# Fitting an antibody to the active-site face of a thioredoxin

How can one antibody surface suit an exposed tryptophan, a loop with bare backbone groups and a strand of mixed charge? Covering nonpolar atoms is generally favorable, but polar groups buried along with them need new partners to replace water. That is the problem posed by putative thioredoxin-5 from Dictyostelium.

Target: MYKEPKNESEYEAELKNAPVAVVYLTATWCGPCRAIAPVFTNISNAPENSKITFFKVDVDALKKLPVCESLQGVPTFIAYRNGEEQERFSGANKVALENMVKKLL

Starting antibody Fv: VH: EVQLQQSGTVLARPGTSVKMSCKASGYDLTKFHHHWVKQRPGQGLEWIGSIFPAQGKTNYKQKFKGKAKLTAVTSASTAYMEVNSLTNEDSAVYYCTRMVFRDDRDYWGQGTLVTVSA VL: DIQMTQTTSSLSASLGDRVTIGCRASQDILGAVNWYQQKPDGAVRLLIYYALNLASGVPSRFSGSGSGTHFSLTISNLEQEDIGTYFCHQFLDDVHTFGSGTKLEIK

Modelled complex:
């Protein structure tokens, strides 16, 4: 399951408390986002990934986050350990997302 | 103010290499992909490749693999492209760009003219 | 690599006209396409992002449409400043492709 914070303060607090996290940055107008969304949802629901906190962030809804202000595109996926960014990639790349999740396990 | 300032015109001979620069100001170079685009006289835009300096990750169009090399020096806020084994087909204007989505404006350098002649 | 085809290389129209420029992808690109304008002086400007969305500061007479493999840029009420060359650009994956461009001239 993924979390969908309602505002910037909630997101920042929940990310800080997550030992391991994957953040999916998306937008409603993004075709590639619609294509990868089922893959992200399935990965977030898989029992083997239960130690990872998954976030879905709409870049227009949380537009004041520093991470949303500096993006060059969606979808973007960011891996965190203890609030520290480990890696990121952009684009609807299933293999890249699967590999990112495996590295965090 | 975001700016991309590219290096000046190059006159080169066939078989040599050229390394051109793209200096970024007004933002953190490491947080954005930078793309390089070729345009021959009277021709369209041709994507060469991109670099994400934070990860050192590069991607190239197949025809430019081994022909172009993208690097960045983050302490100098500068991206570079080297084109080797120059021929007349490499005579072009080369743009660097920070392509962005939605309300953010794309930023394009002014271009670097490379002329290859014997 | 994904190919982007613009079959019309040049187009001539009158002030106030409605023009449509087409672009075809060699495979489904899921709307991962932008439209760019290059002015005669070489300056390049983003017009439409993700197939359908007007970029900030671009006049509302520009619009994008299409899905799958077929995409279009429409300019309504053509103005003198719209002279230039229009490119589609796909970014579905890490390797990008521009269309060959459509040059727009005013009669």
């Amino acid at each position: 399951m993924y979390k969908e914070p309602k505002n910037e303060s909630e997101y920042e607090a929940e990310l800080k408390n997550a030992p391991v996290a994957v953040v999916y940055l998306t937008a409603t107008w993004c075709g590639p986002c619609r294509a990868i969304a089922p893959v992200f949802t399935n990965i977030s629901n898989a029992p083997e990934n239960s130690k990872i906190t998954f976030f879905k962030v709409d870049v227009d809804a949380l537009k004041k986050l520093p991470v949303c202000e500096s993006l060059q595109g969606v979808p973007t996926f960011i891996a965190y350990r203890n609030g520290e960014e480990q890696e990121r990639f952009s684009g609807a790349n299933k293999v890249a997302l699967e590999n990112m999740v495996k590295k965090l396990l | 103010e975001v700016q991309l300032q590219q290096s000046g015109t190059v006159l080169a001979r066939p078989g040599t290499s050229v390394k051109m620069s793209c200096k970024a100001s007004g933002y953190d170079l490491t947080k954005f992909h930078h793309h390089w685009v070729k345009q021959r006289p009277g021709q369209g835009l041709e994507w060469i490749g991109s670099i994400f300096p934070a990860q050192g990750k590069t991607n190239y169009k197949q025809k430019f693999k081994g022909k172009a090399k993208l690097t960045a020096v983050t302490s100098a806020s500068t991206a570079y492209m080297e084109v080797n084994s120059l021929t007349n087909e490499d005579s072009a204007v080369y743009y660097c760009t920070r392509m962005v989505f939605r309300d953010d404006r794309d930023y394009w350098g002014q271009g670097t003219l490379v002329t290859v002649s014997a | 690599d994904i190919q982007m085809t613009q079959t019309t290389s040049s187009l001539s129209a009158s002030l106030g006209d409605r023009v449509t420029i087409g672009c075809r992808a060699s495979q489904d690109i899921l709307g991962a396409v932008n439209w760019y304008q290059q002015k005669p002086d070489g300056a390049v400007r983003l017009l439409i992002y993700y197939a359908l969305n007007l970029a900030s500061g671009v006049p509302s007479r520009f619009s994008g449409s299409g899905s799958g493999t077929h995409f279009s840029l429409t300019i309504s009420n053509l103005e003198q400043e719209d002279i230039g060359t229009y490119f589609c650009h796909q970014f579905l994956d890490d390797v990008h492709t521009f269309g060959s461009g459509t040059k727009l001239e005013i009669k």

Structures and outcomes here are all computed, so any change in binding is a prediction rather than a measurement. H: and L: mark the antibody's heavy and light chains, and residues without a prefix belong to the target. Numbering is sequential along each chain. Each mutant is compared with the parent sequence, meaning the best design so far.

## The heavy-chain CDR3 loop

What does H:M99D do to a methionine position that only grazes Q72?

Result: The mutant scores far below the parent sequence. It has no reliable modelled pose, so its contacts are unknown. The methionine may support the loop's shape, and a charge could be costly in its place.

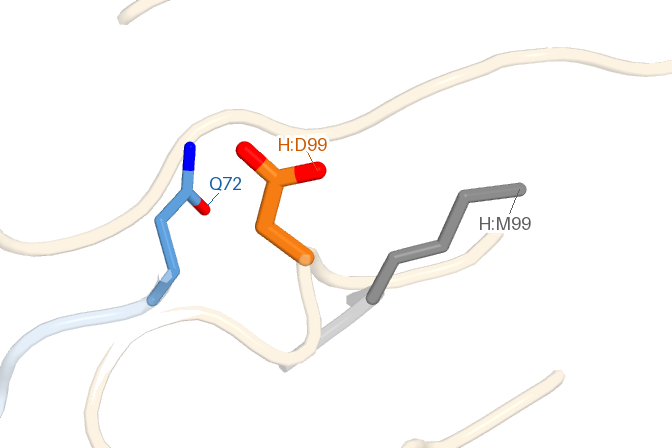
H:M99D near Q72, overlaid on the earlier pose, with the old side chain gray, the new one orange and the target blue. Throughout, dashed lines are the polar contacts of just the one model drawn; the description keeps to bonds found in a majority of the models.

Does H:D104N matter, when the aspartate has no lasting contact with the target?

Result: It scores above the parent sequence and replaces it. The asparagine makes no steady contact either, but hydrogen bonds shift elsewhere. H:K31 gains one to S70, H:H35 to Q72 and H:Q55 to E85, while those from the H:H33 backbone to Q72 and from H:Q55 to the R88 backbone disappear. Removing the charge may let the loops settle differently.

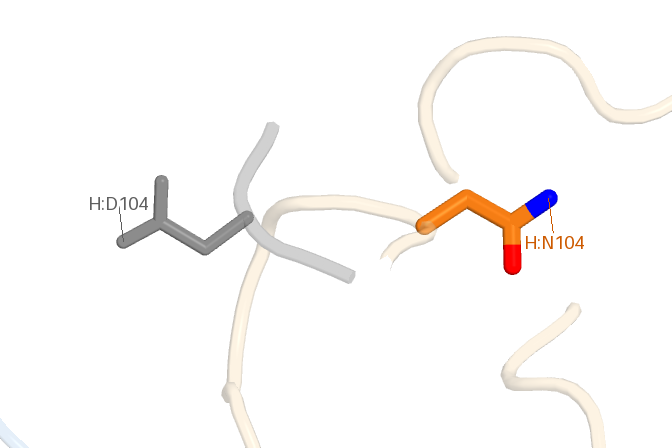
H:D104N, with the old binder overlaid on the new pose and no target residue close enough to draw.

What follows from pairing H:F101W with L:L92D? The phenylalanine nestles among W29, V59 and L71 through V74, while the leucine skims P32, G91 and A92.

Result: The pair scores far below the parent sequence. The tryptophan keeps most of that packing and bonds to the L71 backbone, and the aspartate makes only glancing contact. The H:K31 and H:H35 hydrogen bonds are lost. Either the larger ring or the new charge could be responsible.

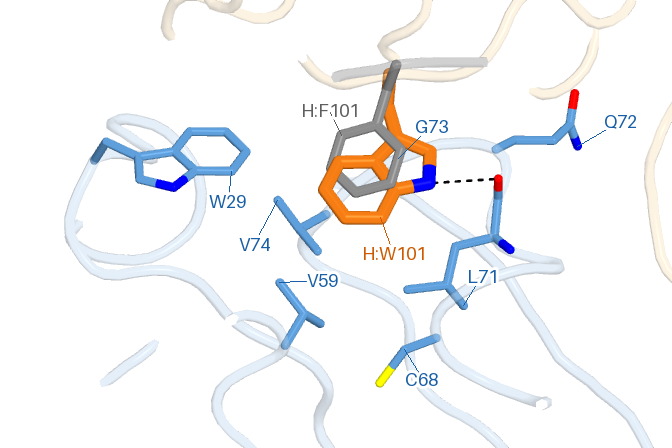
H:F101W among W29, V59 and L71 through V74.

## The target's strand and the light-chain contacts

How do H:D28S, H:F52Y and H:A54L fare together? Of the old residues, only the phenylalanine has a steady contact, against R88.

Result: This mutant scores above the parent sequence, and all three substitutions carry forward. H:Y52 packs against and hydrogen-bonds to both E85 and R88, H:L54 rests on E85, and H:S28 stays out of contact. Tyrosine plausibly suits these charged residues by adding a hydroxyl while keeping the ring, although no substitution is tested alone. The gain comes despite lost bonds from H:K31 to S70 and H:Q55 to E85.

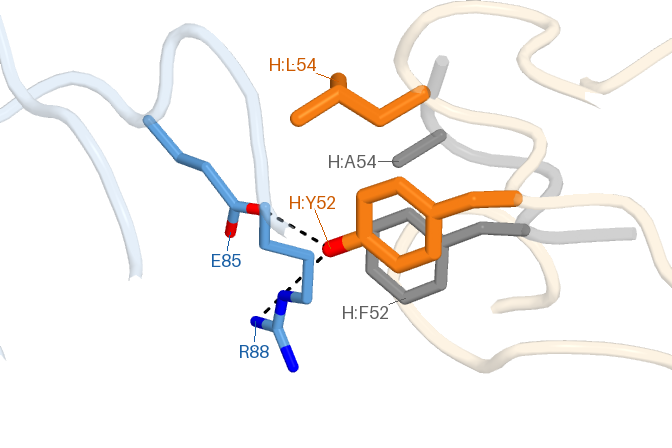
H:F52Y and H:A54L beside E85 and R88.

What about L:L92Y, where the leucine now lies against P32?

Result: It scores level with the parent sequence, which stays. The tyrosine only brushes P32, G91 and A92, so its ring seems to find no snug site.

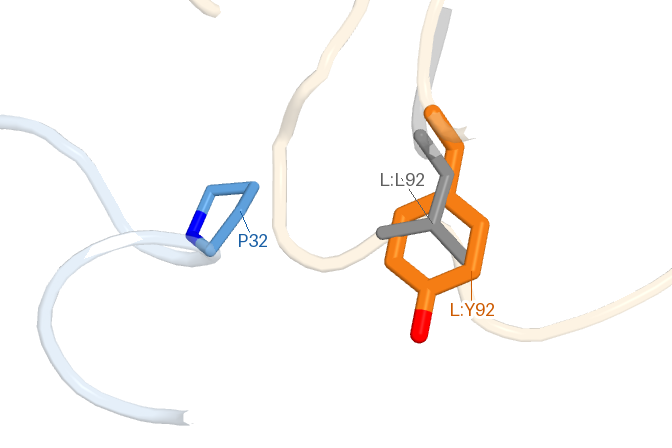
L:L92Y beside P32.

How does the interface respond to L:Y50W, L:L92N and L:H96Q? The tyrosine covers W29, C30 and V74 and bonds to the V74 backbone. The leucine meets P32, and the histidine grazes Q72.

Result: The score falls far below that of the parent sequence. L:W50 loses C30 and the backbone bond, L:N92 has no steady contact, and L:Q96 still grazes Q72. The salt bridge from H:R102 to D60 and the bond from H:H33 to Q72 also vanish. The missing tyrosine hydroxyl is one plausible cause among several.

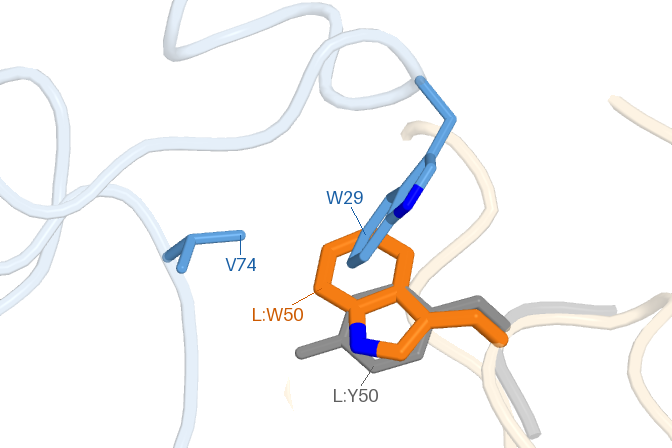
L:Y50W beside W29 and V74, with the old binder overlaid on the new pose.

## In and around the Q72 loop

What comes of combining H:M99L, H:F101D and H:R102K? The methionine skims L71 and Q72, and the phenylalanine packs against W29 and L71 through G73. The arginine bonds to the V59 backbone and forms the salt bridge with D60.

Result: The mutant scores far below the parent sequence. H:L99 grazes Q72, H:D101 reaches Q72 and G73 but gives up W29 and L71, and H:K102 lies on W29 with neither of the arginine's polar links. A carboxylate probably suits this greasy patch poorly, but its effect cannot be separated from the others.

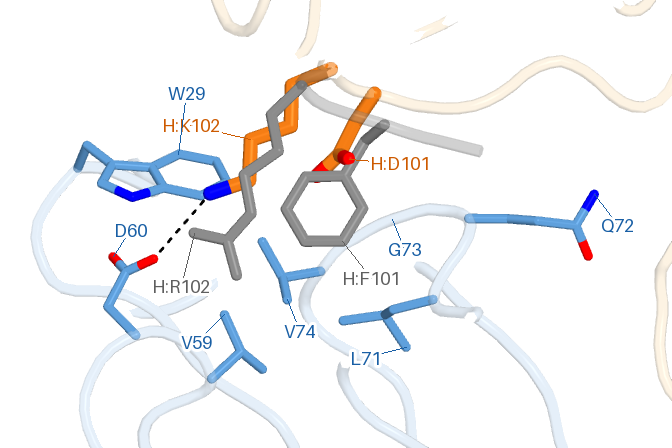
H:F101D and H:R102K near W29, V59, D60 and the Q72 loop.

What does H:H33Y change, given that the histidine bonds to Q72 and packs against Q72 and R88?

Result: The two designs score about alike, and the parent sequence is kept. Tyrosine preserves the packing and bonds to the R88 backbone instead of Q72, apparently an even trade.

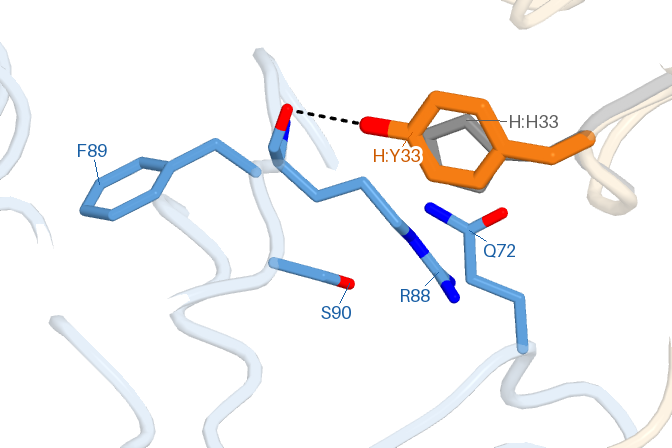
H:H33Y near Q72, R88, F89 and S90.

Does H:R105G register, at an arginine with no steady target contact?

Result: It scores on a par with the parent sequence and is not kept. Glycine makes no contact either, suggesting that this side chain contributes little.

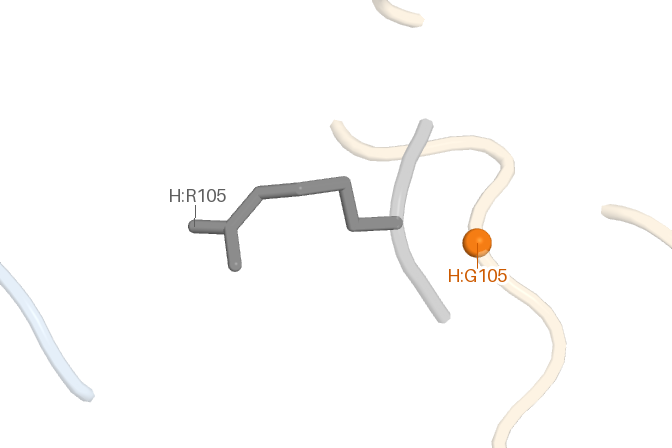
H:R105G, with no target residue close enough to draw.

What if H:H33Y, again replacing the histidine on Q72 and R88, is joined by L:V95T at a valine that lacks steady contact?

Result: The score matches that of the parent sequence, which remains. The threonine stays clear of the target. The tyrosine packs as before but lacks its bond to R88, so that bond looks unreliable.

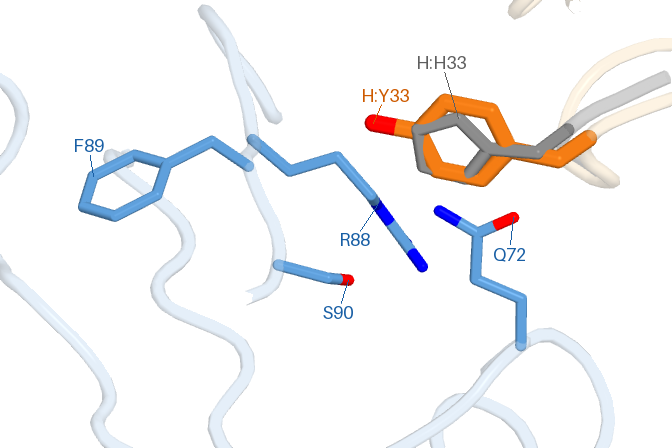
H:H33Y beside Q72 and R88 through S90.

## CDR-H2 and the neighboring loops

How do H:Q55L and H:K57T act along the strand? The glutamine lies on E87 and bonds to the R88 backbone, while the lysine just reaches F89.

Result: Together they score above the parent sequence and are adopted. H:L55 gives up the bond but spreads across E85, Q86 and E87, and H:T57 has no steady contact. H:K31 regains S70, L:Y50 meets P32, and L:D94 bonds to the S90 backbone. Leucine may fit the carbon portions of these polar residues, though removing the lysine could also help.

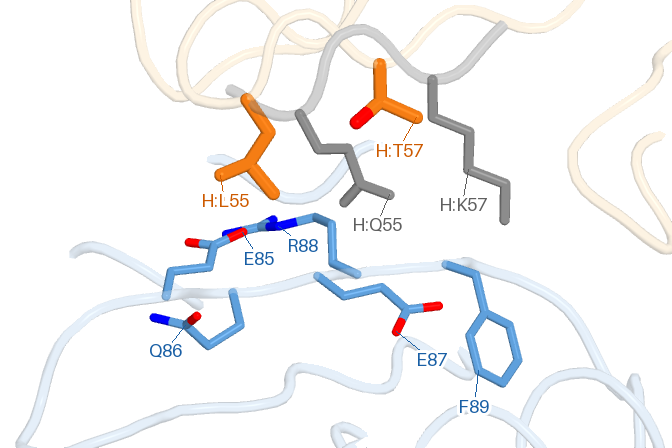
H:Q55L and H:K57T along E85 through F89.

What happens with H:H35T, at a histidine hydrogen-bonded to Q72?

Result: It scores roughly even with the parent sequence and is set aside. The shorter threonine barely reaches Q72, and H:H33 loses contact with R88. The histidine's bond appears dispensable.

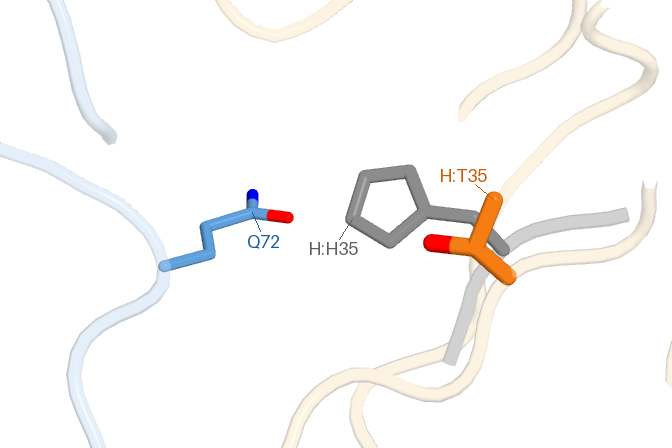
H:H35T near Q72.

Where do H:H33S, H:F101Y and L:D93N lead? The histidine packs against Q72 and R88, the phenylalanine against W29 and L71 through G73, and the aspartate skims S90 and G91.

Result: The mutant scores neither above nor below the parent sequence, which stands. H:S33 keeps only Q72, and L:N93 skims the same residues. H:Y101 adds V59, V74 and a bond to the C68 backbone. Gains and losses may cancel, or each may be small.

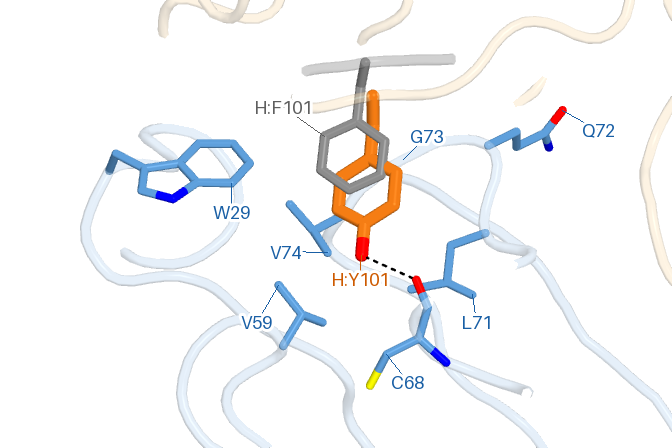
H:F101Y among W29, V59, C68 and L71 through V74.

What is the effect of L:I29V, which shortens a side chain in faint contact with P32?

Result: It ties with the parent sequence and is dropped. Valine keeps the faint contact, so the missing carbon seems unimportant.

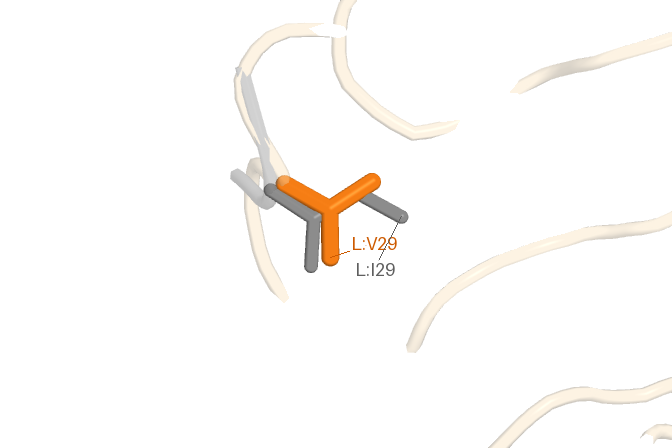
L:I29V, with no target residue close enough to draw.

And L:H96R, at the histidine that grazes Q72?

Result: This mutant scores about the same as the parent sequence, which is retained. Arginine bonds to the Q72 backbone, but L:D94 loses its bond to S90, perhaps offsetting the gain.

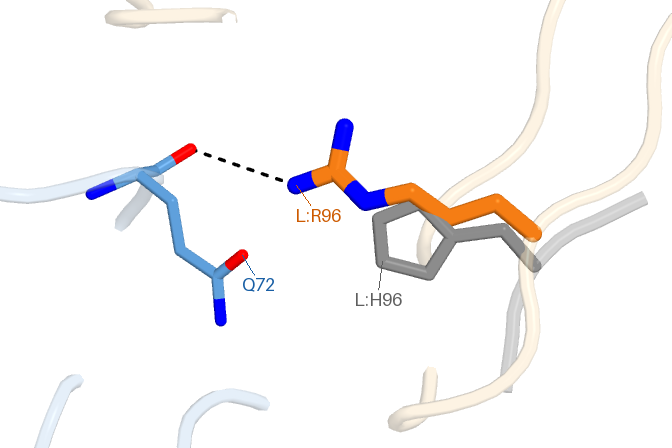
L:H96R near Q72.

## What this target wants

The best design carries H:D28S, H:F52Y, H:A54L, H:Q55L, H:K57T and H:D104N. It scores far above the starting antibody, and its interface is predicted with confidence.

Final sequence: VH: EVQLQQSGTVLARPGTSVKMSCKASGYSLTKFHHHWVKQRPGQGLEWIGSIYPLLGTTNYKQKFKGKAKLTAVTSASTAYMEVNSLTNEDSAVYYCTRMVFRDNRDYWGQGTLVTVSA VL: DIQMTQTTSSLSASLGDRVTIGCRASQDILGAVNWYQQKPDGAVRLLIYYALNLASGVPSRFSGSGSGTHFSLTISNLEQEDIGTYFCHQFLDDVHTFGSGTKLEIK

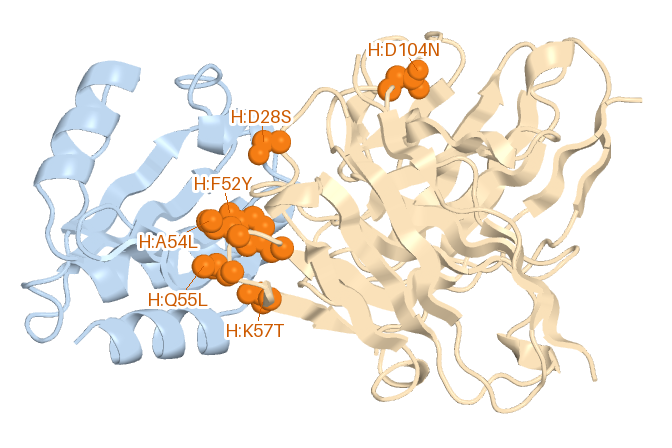
The final complex, with the target pale blue, the binder pale orange and the substituted side chains as orange spheres.

The predictions favor aromatic cover around W29 and the Q72 loop, supplied by H:F101, L:Y49 and L:Y50, whose tyrosine also bonds to the V74 backbone. Beside them, the arginine H:R102 pairs with D60. Along E85 through R88, they favor a hydrogen-bonding ring at H:Y52 with nonpolar packing from H:L54 and H:L55, although these arrive in combined mutants. Away from direct contact, neutral H:N104 is preferred to aspartate.

H:H33, H:H35 and L:H96 tolerate the milder tests around Q72, but a new hydrogen bond there brings no predicted gain by itself. The clearest thing to avoid is aspartate in place of H:M99. The predictions also disfavor the combinations that put tryptophan or aspartate at H:F101, or tryptophan at L:Y50, without showing which substitution is to blame.